Scientist: The target is a YdeI/OmpD-associated family protein from Rhodobacterales: MTDWVTFDGQIEPLVWGDKTYTILRLPREVEEALLAQGARRVEGEFGDHPVNLAITRAPPVDGAFLYAGRSLMDRTGLEPGEIFEVRLRPAPSDAVETPDDLEVALAAAGLSGKWEAMTAGRRRGMIYKVDSAKSETTRLRRIAALVTEVAGT

The starting nanobody, numbered sequentially along its chain, is: QVQLQESGGGLVQAGGSLRLSCAASGGISSINSVGWFRQAPGKEREFVAASRWNGDSTYYADSVRGRFTISRDNAKNTVYLEMNSLKPEDTAVYYCAATARDGIVVNRPESYEFWGQGTQVTVSS

Colleague: All structures and effects on binding here are computed predictions, not measurements.

Scientist: Consider N107→W in the binder's CDR3. Does it raise, lower or preserve predicted binding?

Colleague: Lowers it. The binder's N107 hydrogen-bonds to the target backbone at G81 and I83 and rests against E82 and I83. With tryptophan, no reliable pose emerges. A large ring probably cannot replace a small amide fitted to that loop.

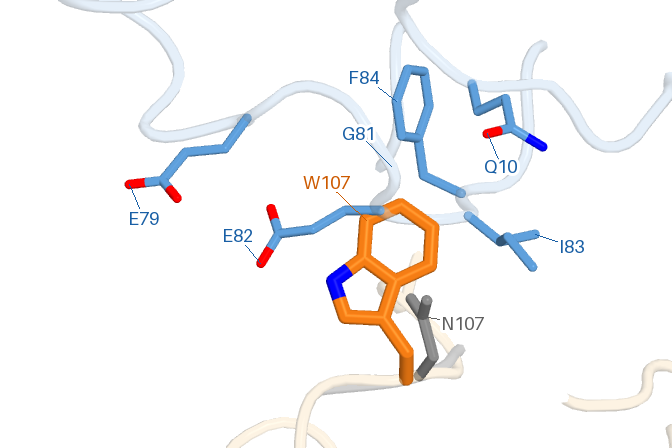
N107→W overlaid on the earlier pose near target G81, E82 and I83, with the old side chain gray, the new one orange and target residues blue. Dashes in these pictures mark polar contacts in a single prediction; the discussion ignores those that don't recur across predictions.

Scientist: Classify S57→H in CDR2: is predicted binding increased, decreased or unchanged?

Colleague: Decreased. The serine only grazes the target's D8, and the histidine variant has no dependable placement. The ring may be too bulky, though so faint a contact explains little.

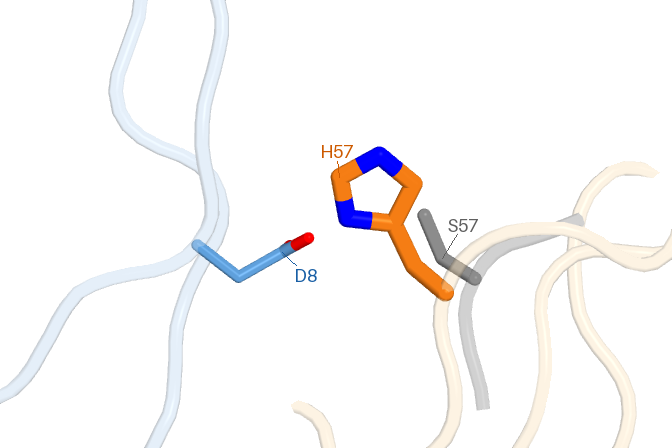
S57→H beside target D8.

Scientist: What is your verdict on R108→L in CDR3: a help, a hindrance or neither?

Colleague: A predicted hindrance. The arginine forms a salt bridge with the target's E82 and a hydrogen bond to its G77 backbone. Leucine can provide neither, which may be why the complex becomes uncertain.

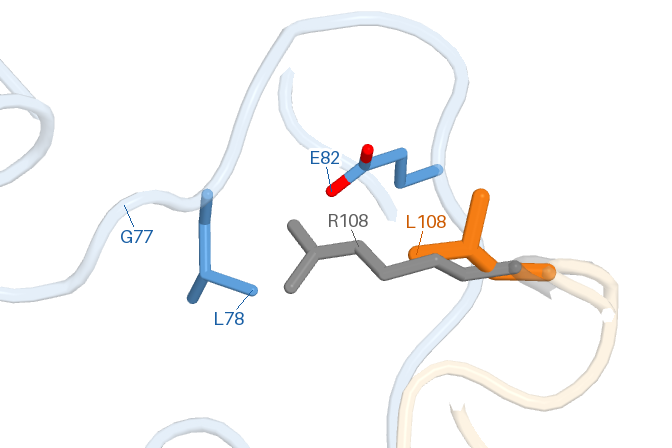
R108→L near target G77, L78 and E82.

Scientist: V106→I in CDR3: keep or toss?

Colleague: Keep; predicted binding improves, and this becomes the current lead. Both valine and isoleucine pair backbone to backbone with the target's I83 and pack against it. The contacts don't distinguish them, but the extra carbon may make a snugger hydrophobic fit.

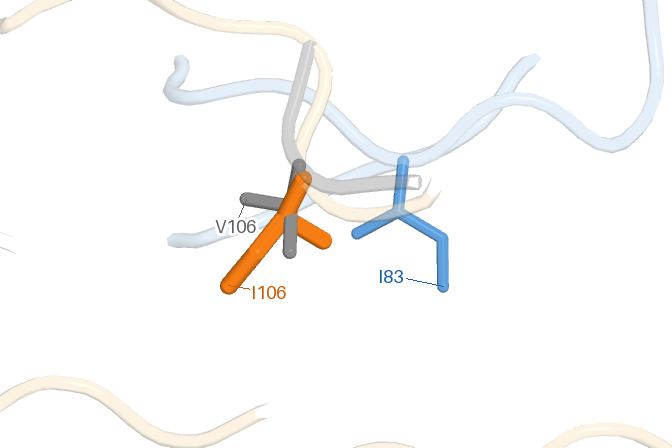
V106→I against target I83.

Scientist: Tell me whether S33→R in CDR1 leaves predicted binding better or worse than the current lead's.

Colleague: Far better, so it carries forward. Serine has no lasting contact, whereas arginine bridges the target's D8 and E85. Its length and positive charge seem well matched to these acidic strand residues. The binder also gains hydrogen bonds from N32 to target E85 and from S57 to target D8. Its I104 now packs against E85, though its N107 stops leaning on I83.

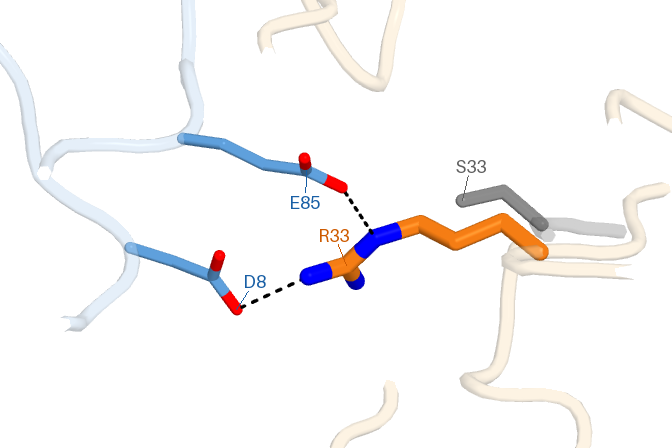
S33→R with target D8 and E85.

Scientist: Does G103→R in CDR3 favour binding or disfavour it?

Colleague: Strongly disfavours it, in the prediction. The glycine's backbone hydrogen-bonds to the target's D48 backbone and to E85. Arginine keeps the E85 bond, adds a salt bridge to target E45 and lies against G47, while the binder's D102 no longer sits near the like-charged E85. But the D48 bond goes, and the new positive charge approaches the target's R87. Those costs apparently outweigh the gains.

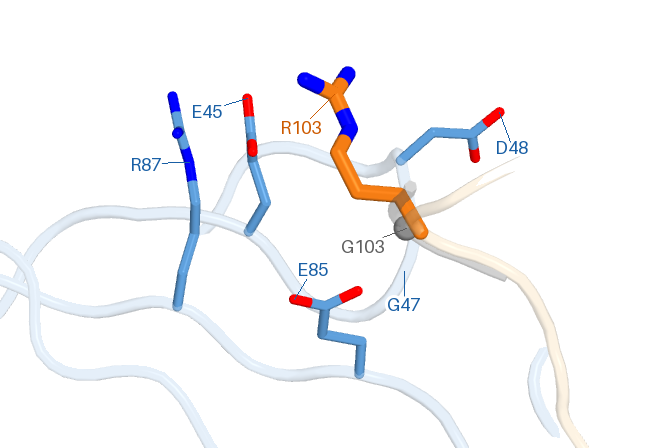
G103→R among target E45, G47, D48, E85 and R87.

Scientist: Consider G103→S. Does that raise, lower or preserve predicted binding?

Colleague: Lowers it sharply. Glycine's backbone bonds to target D48 and E85 give way to an uncertain pose. Since even a small, neutral side chain fares badly, the position probably needs glycine's compactness or backbone freedom.

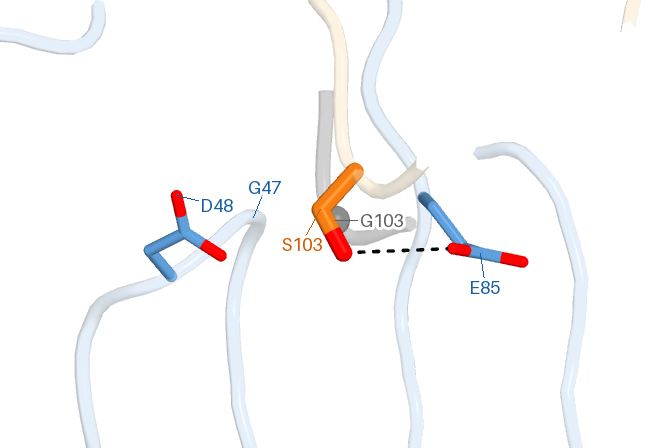
G103→S near target G47, D48 and E85.

Scientist: How would you classify the effect of V105→I in CDR3?

Colleague: Predicted binding is greatly decreased. Valine sits against the target's E82, while the isoleucine variant cannot be placed with confidence. Space may be tight, though the contacts don't show why one carbon costs so much.

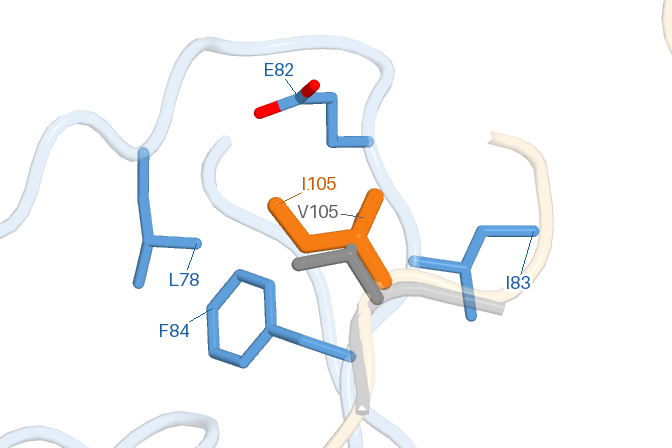
V105→I overlaid on the earlier pose near target L78, E82, I83 and F84.

Scientist: Is N32→S in CDR1 a help, a hindrance or neither?

Colleague: A hindrance to predicted binding. Asparagine hydrogen-bonds to the target's E85, whereas serine makes no consistent contact. It is polar too, but probably too short to reach.

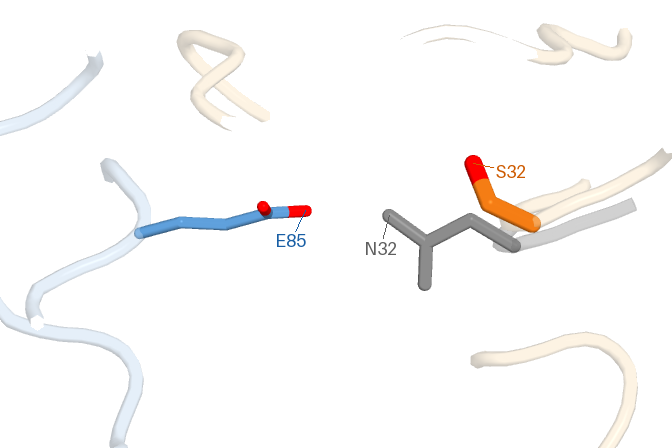
N32→S near target E85.

Scientist: G103→S and V105→I together: keep or toss?

Colleague: Toss; predicted binding worsens, though less than with either change alone. The binder's I105 still packs against target E82, but S103 merely brushes G47 and D48, without glycine's backbone bonds. The binder's Y59 switches its hydrogen bond from target D8 to Q10, and its I106 and N107 gain packing against F84 and I83 respectively. Its N32 loses the bond to E85, and its D102 no longer crowds that charge. This rearrangement may offset some of the damage.

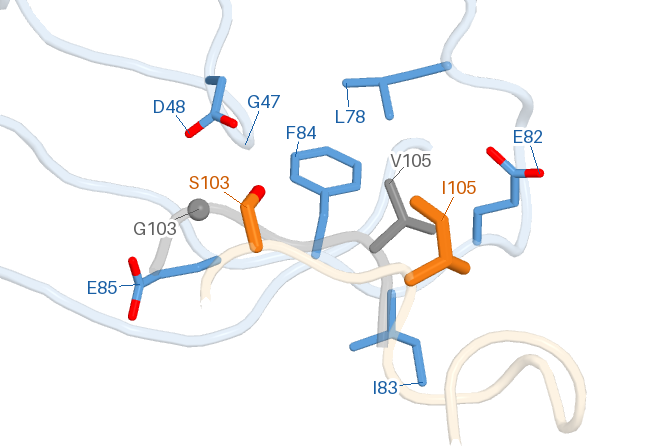
G103→S and V105→I near target G47, D48, E82 and E85.

Scientist: Does N107→L leave the binder better or worse off than the current lead?

Colleague: Worse, by prediction. Leucine packs against the target's I83 but gives up asparagine's contact with E82 and its hydrogen bonds to the G81 and I83 backbone. As it is close to asparagine in size, the missing amide is the likely cause.

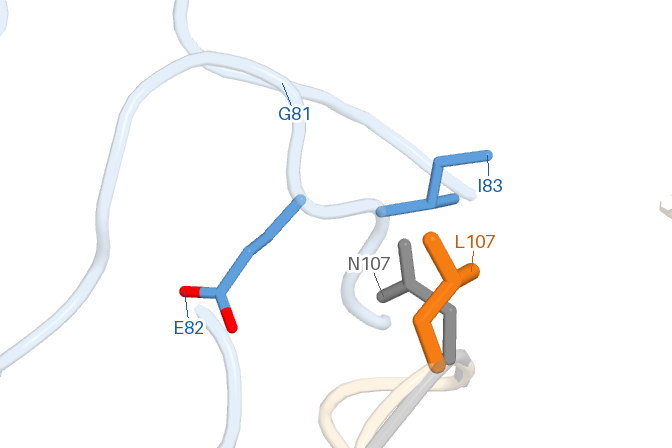
N107→L beside target G81, E82 and I83.

Scientist: Do D56→G and Y59→I together, both in CDR2, favour binding or disfavour it?

Colleague: They are predicted to favour it, and both join the current lead. Position 56 has no persistent contact before or after. At 59, isoleucine keeps the packing against target I83 but drops tyrosine's hydrogen bond and packing with D8. The binder's R52 also loses its salt bridge to D8. In exchange, its I106 gains packing against target F84 and E85, and its N107 against I83. A smaller residue 59 may let CDR3 settle closer, or removing an aspartate may suit this acidic surface. Neither change can be credited alone.

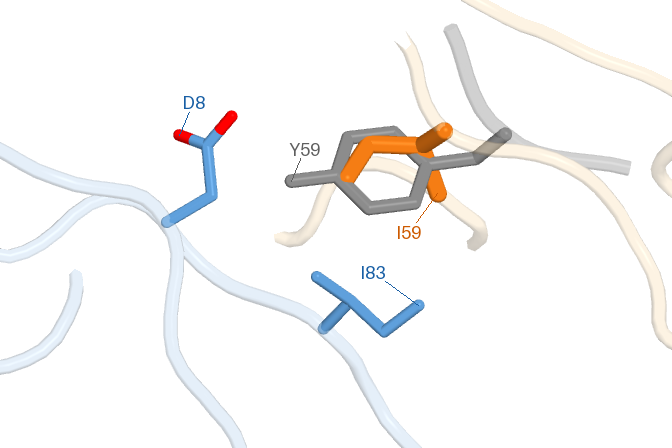
Y59→I near target D8 and I83.

Scientist: Consider I59→F. Is predicted binding raised, lowered or preserved?

Colleague: Lowered. Phenylalanine keeps the contact with target I83 and adds one with D8, but the binder's I106 loses its packing against F84. An aromatic ring here may keep CDR3 from seating fully.

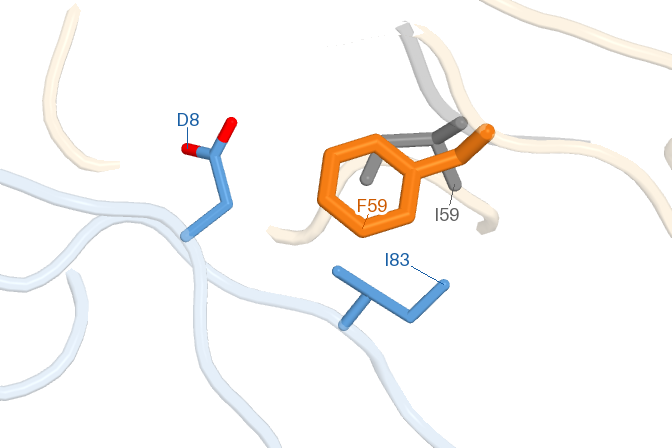
I59→F against target D8 and I83.

Scientist: Classify R33→V: increased, decreased or unchanged?

Colleague: Greatly decreased, as modelled. Arginine's salt bridges to target D8 and E85 vanish, and valine makes no stable contact. The binder's N32 also loses its bond to E85, and its G103 loses those to D48 and E85. Its R52 picks up a salt bridge to D8 and packs against E85, without making up the loss. R33 therefore seems to support a wider network.

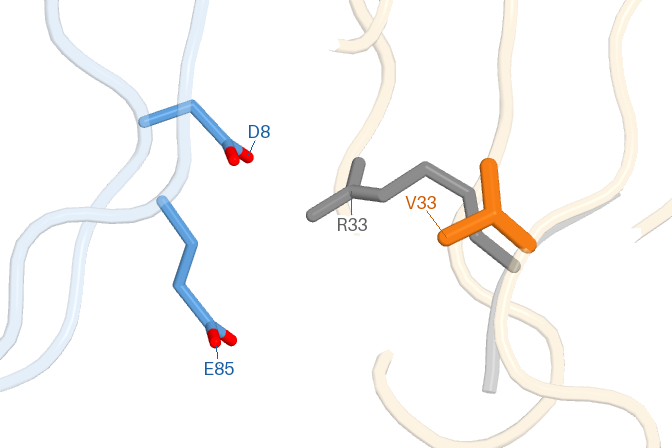
R33→V near target D8 and E85.

Scientist: What is the verdict on S57→G: help, hindrance or neither?

Colleague: Neither, really. Predicted binding is about equal, so the current lead keeps serine. Its hydrogen bond to the target's D8 dwindles to a faint touch with glycine, suggesting the bond adds little. Given the histidine result, staying small may matter more.

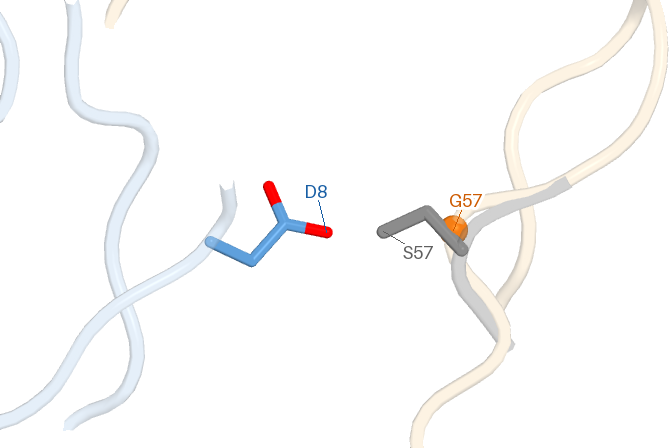
S57→G beside target D8.

Scientist: I104→V in CDR3: keep or toss?

Colleague: Toss; binding is expected to worsen. Isoleucine pairs backbone to backbone with the target's E85 and packs against it, while valine only skims I83, F84 and E85. The binder's N32, R33 and I106 also lose their contacts with E85. The longer side chain probably helps hold that region together.

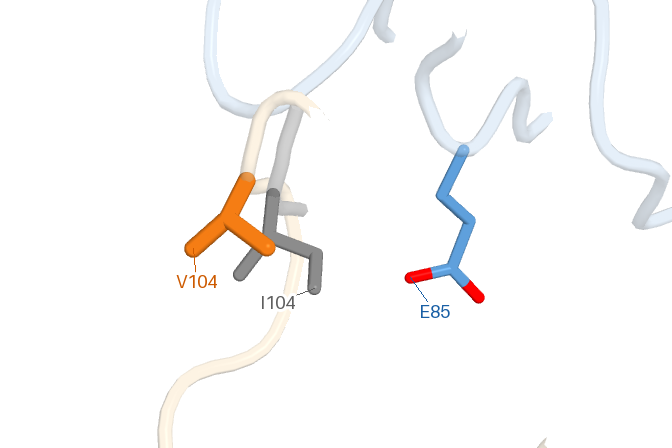
I104→V near target E85.

Scientist: Tell me whether I104→R with N107→F binds better or worse than the current lead.

Colleague: Far worse, in the prediction, with no trustworthy pose. The pair replaces the isoleucine seated against target E85 and the amide bonded to the G81 and I83 backbone. The blame can't be divided, though both positions have also fared poorly with other single changes.

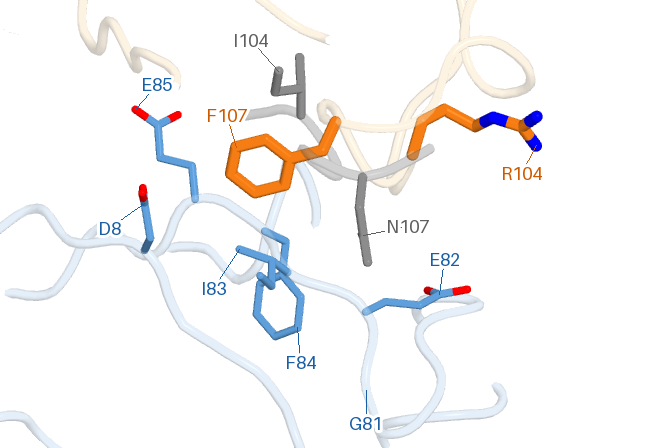
I104→R and N107→F near target G81, E82, I83 and E85.

Scientist: Which design is best overall?

Colleague: The one carrying S33→R, D56→G, Y59→I and V106→I. It has a confidently modelled interface and is predicted to bind far better than the start.

Its sequence is: QVQLQESGGGLVQAGGSLRLSCAASGGISSINRVGWFRQAPGKEREFVAASRWNGGSTIYADSVRGRFTISRDNAKNTVYLEMNSLKPEDTAVYYCAATARDGIVINRPESYEFWGQGTQVTVSS

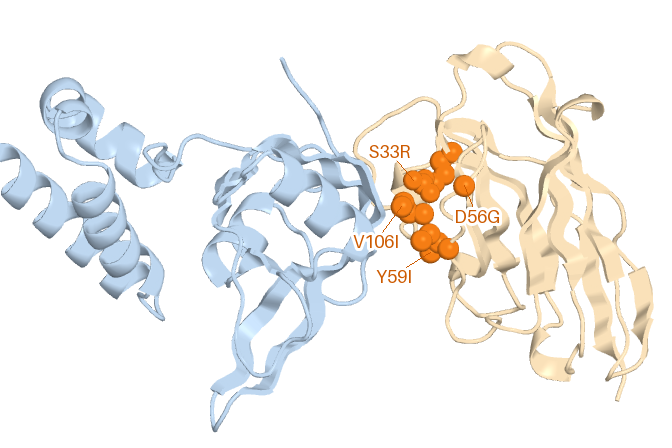
The final complex, with the target pale blue, the binder pale orange and side chains that differ from the start as orange spheres.

Scientist: So what does this target want from a binder?

Colleague: The predictions favour a CDR3 lying along target residues G81 to E85, secured by backbone hydrogen bonds. On the binder, that means glycine at 103, also bonding to target D48, isoleucine at 104 and 106, and valine at 105. Asparagine at 107 supplies an amide for the target loop's backbone.

They also favour positive and polar partners for the target's acids. The binder's R33 bridges D8 and E85, its R108 pairs with E82, and its N32 hydrogen-bonds to E85. Its R52 also pairs with E85 in the final model, but is never varied. In CDR2, a small residue suits 57, and isoleucine at 59, carried alongside G56, beats phenylalanine against target I83.

The changes to avoid, by these predictions, are adding a side chain at 103, enlarging 57 or 105, shortening 32 or 104, and making 33, 107 or 108 hydrophobic. Even on this acidic surface, added positive charge seems to help only where it preserves the backbone pairing.